Antibody variants against a Thorarchaeota MoaD/ThiS family protein

The binder, an antibody Fv, covered a surface of strands, loops and a stretch of helix on a MoaD/ThiS family protein from a Thorarchaeota archaeon. The strands offered mostly aliphatic side chains, while the loops and helix carried many charged ones. All structures and outcomes here were predicted by a model and were not verified by experiment.

Target sequence: MSASSLGEAMSEIIRKQMIRRVIVEEAKTVAELLAELEISMDHIVLVDGKKVSSDFVLRMEDNVVVLPKIAGG

Starting design: VH: QVQLVQSGAEVKKPGASVKVSCKGSGYTSDYYEYHWVRQAPGQRLEWIGWILVVILMLRYNQKFKGRVTLTVDISASTAYMELSSLRSEDTAVYYCARQDLEDDYLEIWGQGTLVTVSS VL: DVVMTQSPLSLPVTPGEPASISCRSSQSALSDKRNTRLNWYLQKPGQSPQLLIYGVSNRASGVPDRFSGSGSGTDFTLKISRVEAEDVGVYYCMQSVYLPETFGQGTKVEIK

Predicted complex (target, then binder):
């Protein structure tokens, strides 16, 4: 696989993995989680399918999904 | 503007099924939930379930489990609620509602669909 | 299921006067105190419900500032500082912390 073809394959894999299901190892805020993942604070974080704010405290038992913000303009 | 337009009123016999459509337009985000709610004559609003389209997450009120199916046709921007094994107590106005997850204060309701179940 | 109990169920009002509607949840220790999802809706005669207040106290877009929400724990209140004729209809509180999401029985506000 050429370097160009590998770059395209990696870009596609990264795009498909932008939606993440996350296991929280210890209590932390949404802001702390996003910082640990090195992603922007405008990502949407869901707990059991419901949006939570950046100061919300996540726990190990939470069903956490991180959604990338879709550029709207 | 964002709009939700529901299919027209239906009259059904007990034991039949009904499928209500909810067509949306004017979307500004790919992240939204459809909620389904009904209101029997003179009664409070009753939550049926919701679907989060982006990850196809579904939740139903256990009262309706086994009788209700929620689906979405993404290309047609249309949500559907199908309720089977109808009984007279299912007579109600059925509403769809959409909440934009990127905008917590934007919530749009359809006009309602009267479903009448009678012999 | 979490039961939402509104008081009063009927509220005749005179325009220009304040009004207050109470909503209490049966789950006194809402286990998810981290995010209180308590909304208020108005259903005007012959219309679909419309969102007034979300997350206890936040006004939805286009809602006049005479509407305010407050509360915590199990007790919540919607206040209308100066009732206007267009405010008539049935008001519902709704919780979406626990499944199934549940509504109160409604408070009918009408001009006396």
């Amino acid at each position: 696989m050429s370097a160009s073809s590998l770059g395209e394959a990696m870009s596609e894999i990264i795009r498909k993995q932008m939606i993440r299901r996350v296991i929280v190892e210890e209590a932390k805020t949404v802001a702390e989680l996003l910082a640990e993942l090195e992603i922007s604070m405008d990502h949407i974080v869901l707990v059991d399918g419901k949006k939570v704010s950046s100061d919300f405290v996540l726990r190990m038992e939470d069903n956490v999904v991180v959604l990338p913000k879709i550029a709207g303009g | 503007q964002v709009q939700l337009v529901q299919s027209g009123a239906e009259v059904k016999k007990p034991g039949a099924s009904v499928k209500v459509s909810c067509k949306g337009s004017g979307y500004t985000s790919d992240y939204y939930e459809y909620h389904w709610v009904r209101q029997a004559p003179g009664q409070r609003l009753e939550w049926i379930g919701w679907i989060l389209v982006v990850i196809l997450m579904l939740r139903y009120n256990q009262k309706f489990k086994g009788r209700v199916t929620l689906t979405v046709d993404i290309s047609a921007s249309t949500a559907y609620m199908e309720l089977s094994s109808l009984r007279s107590e299912d007579t109600a106005v059925y509403y769809c509602a959409r909440q934009d997850l990127e905008d917590d204060y934007l919530e749009i309701w359809g006009q309602g669909t009267l479903v009448t179940v009678s012999s | 299921d979490v039961v939402m109990t509104q008081s009063p169920l009927s509220l005749p009002v005179t325009p220009g006067e304040p009004a207050s509607i109470s909503c209490r949840s049966s789950q006194s220790a809402l286990s998810d105190k981290r995010n209180t999802r308590l909304n208020w809706y108005l259903q005007k005669p012959g219309q679909s419900p419309q969102l007034l207040i979300y997350g206890v106290s936040n006004r939805a877009s286009g809602v006049p500032d005479r509407f305010s929400g407050s509360g915590s724990g199990t007790d919540f209140t919607l206040k209308i500082s100066r009732v206007e004729a267009e405010d008539v209809g049935v008001y519902y509180c709704m919780q979406s912390v626990y499944l199934p999401e549940t509504f109160g029985q409604g408070t009918k506000v009408e001009i006396k």

Residues were numbered sequentially along each chain. Each round made swaps in the template, the best design up to that point.

Round 1 combined light-chain Ser31Trp and Arg37Pro in CDR-L1, and predicted affinity was higher. The serine had made no lasting contact, whereas the tryptophan lay against target Lys50, Val52 and Phe56 and hydrogen-bonded to the Lys51 backbone. The proline lost the arginine's bond to that backbone and only grazed target Lys50. The pose also shifted, bringing heavy-chain Asp30, Ile55 and Arg59 to target Lys16, Val65 and Asp48, respectively, and parting heavy-chain Glu33 from target Lys50. Neither swap could be credited alone, and both entered the template.

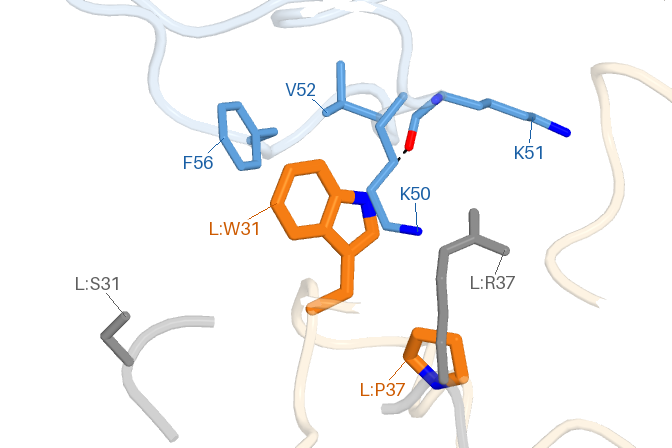
Light-chain Ser31Trp and Arg37Pro (old side chains gray, new orange) near target Lys50, Lys51, Val52 and Phe56 (blue), with the old binder overlaid on the new pose. Dashes in these pictures mark polar contacts in a single prediction; a bond that most other predictions lack is treated as absent in the text.

Round 2, heavy-chain Asp30Leu with Tyr31Phe in CDR-H1, was strongly disfavored by the calculation, and the binder could not be placed reliably. The aspartate had formed a salt bridge with target Lys16. The tyrosine had rested among target Arg15, Ile44, Leu67 and Ile70 and hydrogen-bonded to the Pro68 backbone. Losing either polar group could have been responsible.

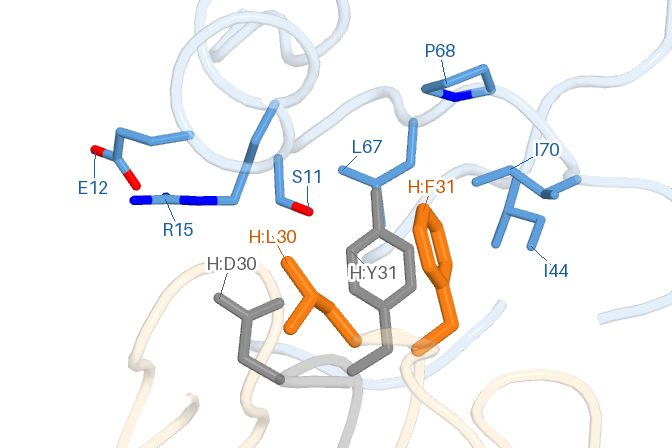
Heavy-chain Asp30Leu and Tyr31Phe near target Glu12, Arg15, Ile44, Leu67, Pro68 and Ile70.

In round 3, heavy-chain Glu33Ile in CDR-H1 was computed to be favorable and joined the template. Both side chains merely brushed target Gly49, so direct contacts did not explain the gain. Removing a charge that had lost its partner may have helped. Elsewhere, heavy-chain Val54 reached target Leu67, and heavy-chain Asp104 lost a salt bridge to target Lys50.

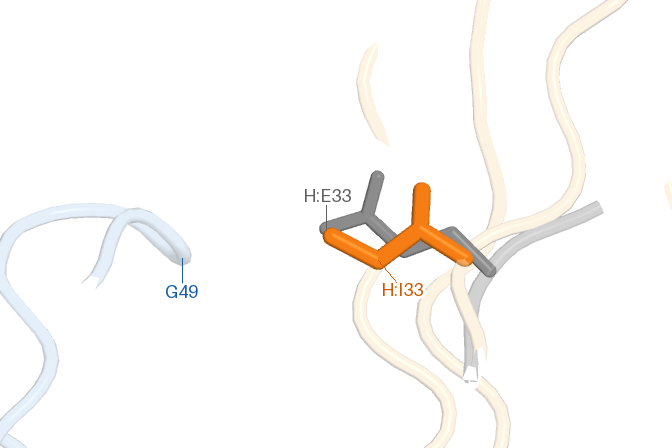
Heavy-chain Glu33Ile beside target Gly49.

Round 4 tried light-chain Trp31Tyr, and predicted affinity was about the same. Tyrosine kept the contacts with target Lys50 and Val52 and added Phe56, but gave up Val47 and the Lys51 backbone bond. Another aromatic ring apparently served this loop comparably. The template kept tryptophan.

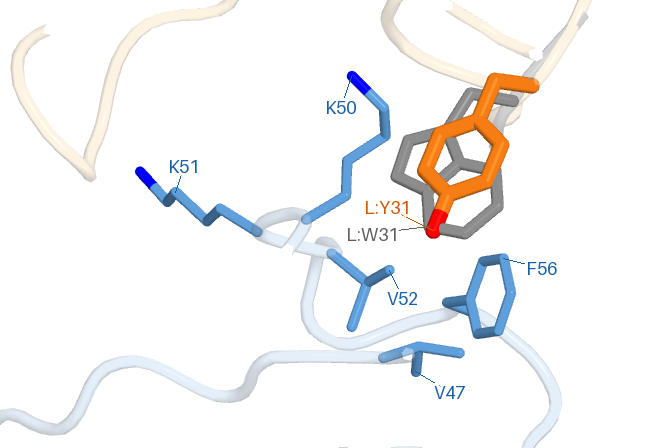
Light-chain Trp31Tyr among target Val47, Lys50, Lys51, Val52 and Phe56.

Round 5 paired heavy-chain Glu102Thr in CDR-H3 with light-chain Asp32Asn in CDR-L1. The variant was expected to be a much weaker binder, and its placement was uncertain. The glutamate had lain along target Ile44 and Lys51, while the aspartate had hydrogen-bonded to target Ser53 and touched Phe56. Removing two negative charges near a lysine-bearing loop may have hurt, though the swaps were not separated.

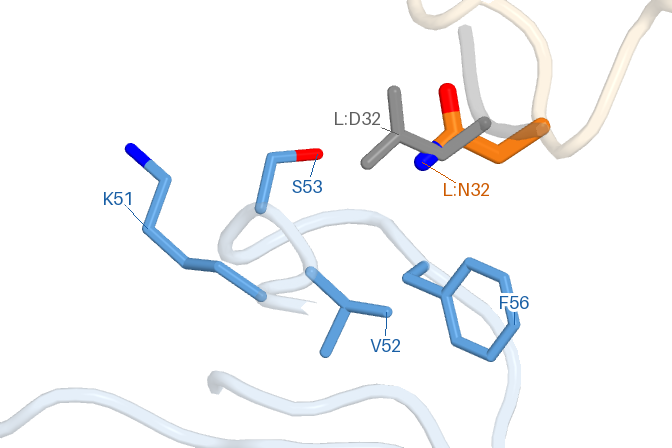
Light-chain Asp32Asn near target Lys51, Val52, Ser53 and Phe56, with the variant overlaid on the template's pose.

The calculation's next subject, in round 6, was heavy-chain Ile55Glu in CDR-H2, which it strongly disfavored. No dependable binding mode emerged. Isoleucine had rested on target Val65, so the likely cost was putting a carboxylate against a hydrophobic part of the strands.

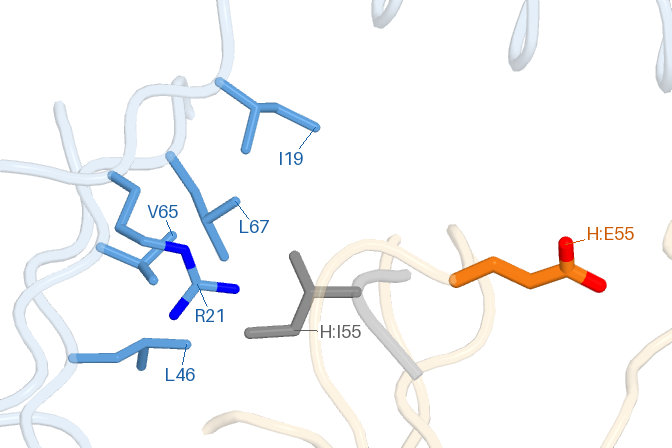
Heavy-chain Ile55Glu near target Ile19, Arg21, Leu46, Val65 and Leu67.

In round 7, light-chain Trp31Phe with Lys33Gly was computed to be roughly neutral and was not kept. Phenylalanine still covered target Lys50 and Val52, without the Val47 contact or the Lys51 backbone bond. Glycine gave up only the lysine's faint contact from CDR-L1 to target Asp55.

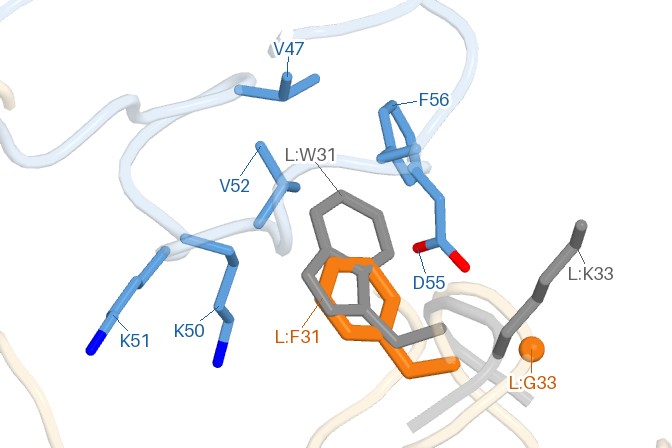
Light-chain Trp31Phe and Lys33Gly near target Val47, Lys50, Val52 and Asp55.

Round 8 made the single swap heavy-chain Glu102Asp, and predicted affinity was lower. Aspartate formed a salt bridge with target Lys51 but lost the glutamate's packing against Ile44 and Lys51. Since the charge was unchanged, the extra methylene and its reach probably mattered.

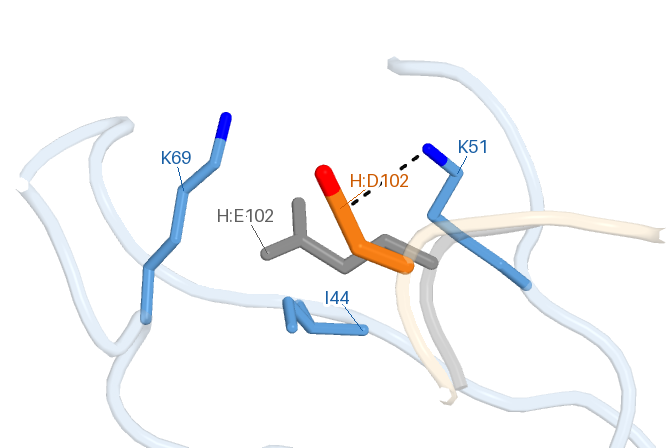
Heavy-chain Glu102Asp with target Ile44, Lys51 and Lys69.

Round 9, light-chain Trp31Tyr with Arg34Glu, left predicted affinity essentially unchanged, and the template stood. Tyrosine met target Val52 and Phe56, losing the tryptophan's contacts with Val47, Lys50 and Lys51. Glutamate settled against target Ser53, which the arginine had only skimmed. This CDR-L1 site seemed to tolerate either charge.

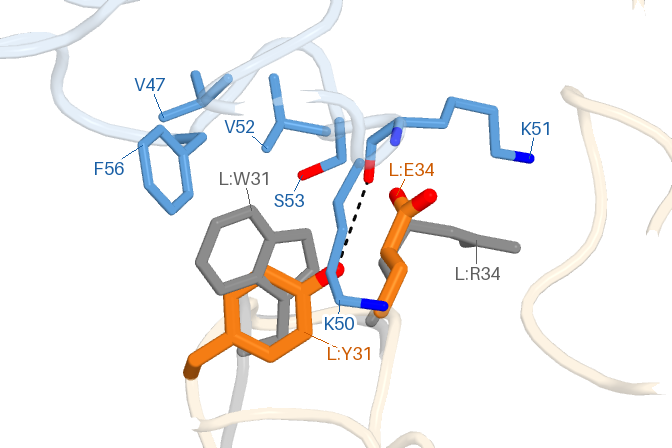
Light-chain Trp31Tyr and Arg34Glu near target Lys50, Val52, Ser53 and Phe56.

In round 10, heavy-chain Ile55Ser and Met57Thr in CDR-H2 were computed to be highly unfavorable, leaving the complex poorly defined. The methionine had only glanced off target Asp48, Gly49 and Asn63. Together with round 6, this made the loss of isoleucine against target Val65 the likelier cause.

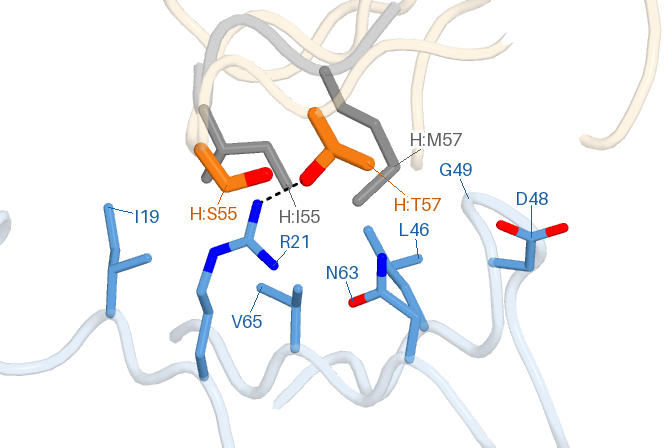
Heavy-chain Ile55Ser and Met57Thr near target Asp48, Gly49, Asn63 and Val65.

Round 11 introduced heavy-chain Asp30Tyr and light-chain Asp32Thr, and predicted affinity was far lower. Tyrosine reached target Met10, Ser11 and Ile14, but the salt bridges to Arg15 and Lys16 were gone. Threonine lost the hydrogen bonds to target Ser53 and the Phe56 contact, and light-chain Trp31 let go of target Val47 and Lys51. The new contacts apparently could not replace what one or both aspartates had supplied.

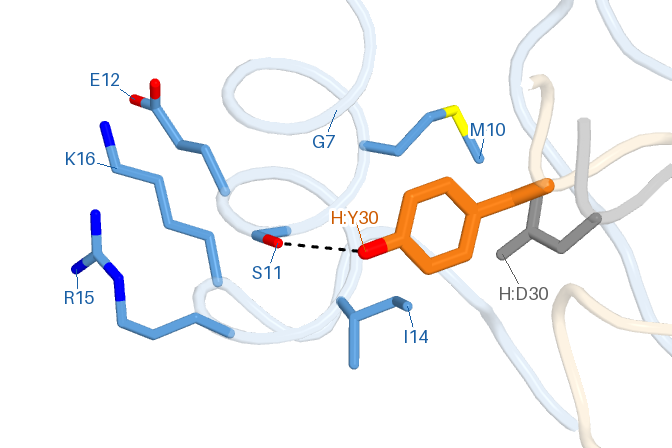
Heavy-chain Asp30Tyr near target Met10, Ser11, Ile14, Arg15 and Lys16.

Round 12, heavy-chain Leu52Tyr in CDR-H2 with light-chain Lys33Asn, was heavily disfavored by the calculation and gave no trustworthy pose. The leucine had made only light contact with target Leu46 and Gly49, as had the lysine with target Asp55. Because the lysine had been dispensable in round 7, crowding by the larger tyrosine seemed more plausible.

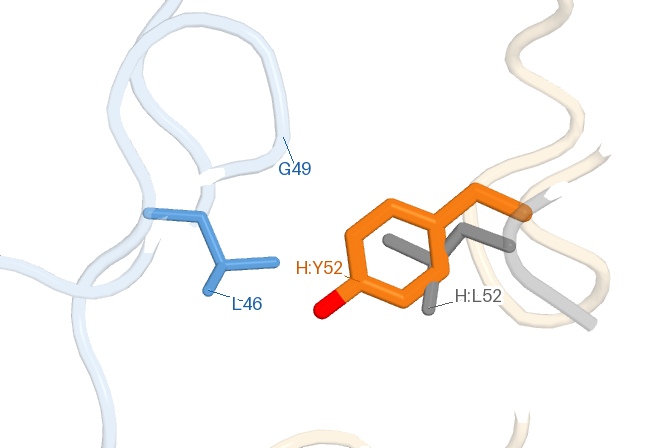
Heavy-chain Leu52Tyr beside target Leu46 and Gly49.

Round 13 combined heavy-chain Leu52Tyr with light-chain Trp31Val. This variant was expected to be a far weaker binder, and its position was again unresolved. The repeat added to the suspicion of tyrosine, although valine also removed the ring that had covered target Val47, Lys50 and Val52.

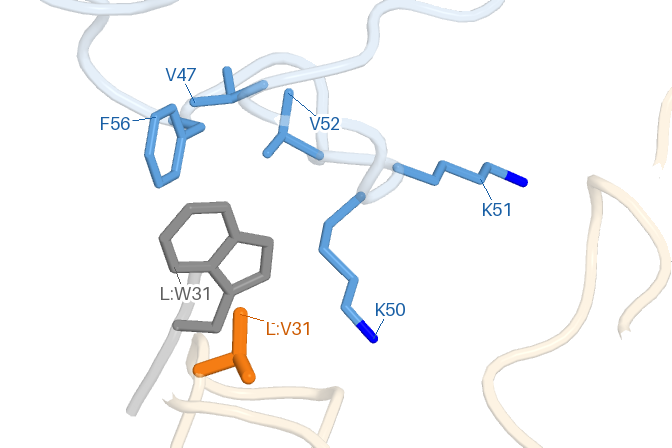
Light-chain Trp31Val among target Val47, Lys50, Lys51, Val52 and Phe56.

With heavy-chain Tyr31Lys and Leu101Ile in round 14, predicted affinity was much lower. Of the tyrosine's partners, lysine retained only target Ile70, and it brought positive charge to a site near target Arg15. In CDR-H3, isoleucine exchanged the leucine's contact with target Leu46 for Ile44 and Leu67. Heavy-chain Ile55 also left target Val65. Losing the tyrosine looked the more damaging change.

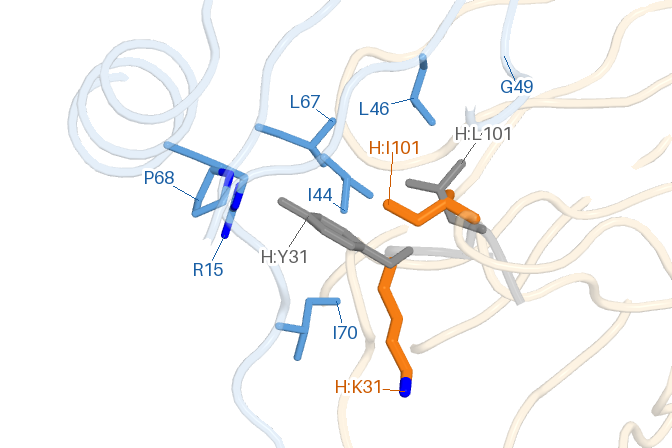
Heavy-chain Tyr31Lys and Leu101Ile near target Arg15, Ile44, Leu46, Leu67 and Ile70.

In round 15, light-chain Lys33Tyr was neither favored nor disfavored by the calculation and was set aside. Like the lysine, tyrosine scarcely reached target Asp55, so its ring seemed to add nothing.

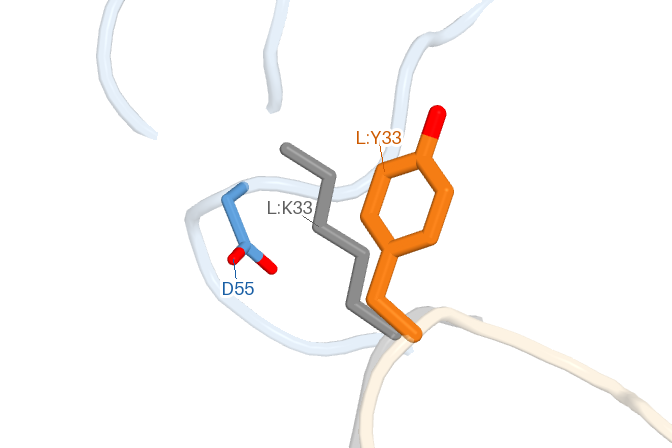
Light-chain Lys33Tyr beside target Asp55.

Round 16 tried light-chain Lys33Ala, and predicted affinity held about level, leaving the template unchanged. Alanine made no consistent contact, which suggested that the lysine's marginal touch on target Asp55 had contributed little.

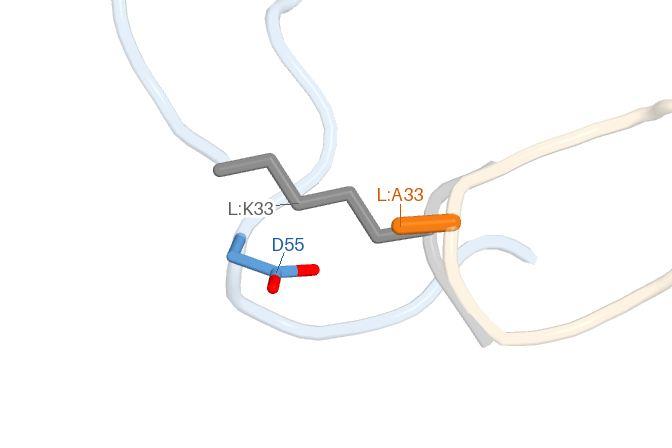
Light-chain Lys33Ala beside target Asp55.

Round 17 paired heavy-chain Leu101Ile with light-chain Pro37Arg. The variant was expected to be a stronger binder and became the template. Isoleucine again met target Ile44 and Leu67 in place of Leu46, and the restored arginine lay against target Lys50, where proline had held no stable contact. Heavy-chain Tyr31 gained packing with target Pro68, and the backbone of heavy-chain Ile55 hydrogen-bonded to target Arg21. However, heavy-chain Val54 left target Leu67, and light-chain Asp32 neared the like-charged target Asp55. Neither swap was isolated, but the outcome pointed further toward the lysine as the trouble in round 14.

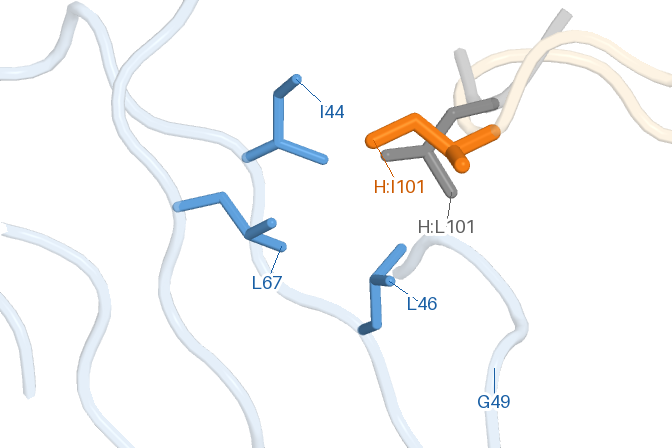
Heavy-chain Leu101Ile near target Ile44, Leu46, Gly49 and Leu67.

The round 17 design was the best overall, with a confidently modelled interface and far higher predicted affinity than the start. It differed from the start by heavy-chain Glu33Ile and Leu101Ile and light-chain Ser31Trp.

Final design: VH: QVQLVQSGAEVKKPGASVKVSCKGSGYTSDYYIYHWVRQAPGQRLEWIGWILVVILMLRYNQKFKGRVTLTVDISASTAYMELSSLRSEDTAVYYCARQDIEDDYLEIWGQGTLVTVSS VL: DVVMTQSPLSLPVTPGEPASISCRSSQSALWDKRNTRLNWYLQKPGQSPQLLIYGVSNRASGVPDRFSGSGSGTDFTLKISRVEAEDVGVYYCMQSVYLPETFGQGTKVEIK

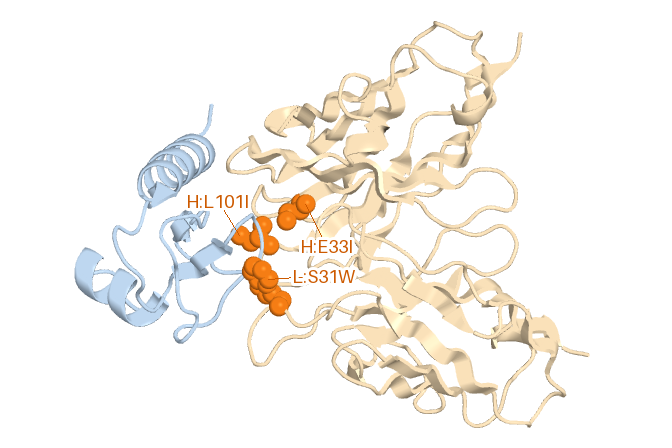
The final complex, with the target pale blue, the binder pale orange and the side chains that differ from the start as orange spheres.

Over the target's strands, the predictions favored hydrophobic side chains: heavy-chain Tyr31 and Ile101 against target Ile44 and Leu67, with the tyrosine also bonding to the Pro68 backbone, and heavy-chain Ile55 against target Ile19 and Val65. Around that patch they favored acids: heavy-chain Asp30 at target Arg15 and Lys16, the longer heavy-chain Glu102 at target Lys51 and Lys69, and light-chain Asp32 at target Ser53. The evidence for both aspartates came only from paired swaps.

They also favored an aromatic ring at light-chain position 31 over the target loop around Val52, and isoleucine over glutamate at heavy-chain position 33. Light-chain Arg37 against target Lys50 was favored in company with heavy-chain Ile101, while light-chain positions 33 and 34 appeared permissive. The predictions argued against polar or charged residues at heavy-chain position 55, a shorter side chain at heavy-chain position 102 and, less directly, against replacing heavy-chain Tyr31 or putting tyrosine at heavy-chain position 52.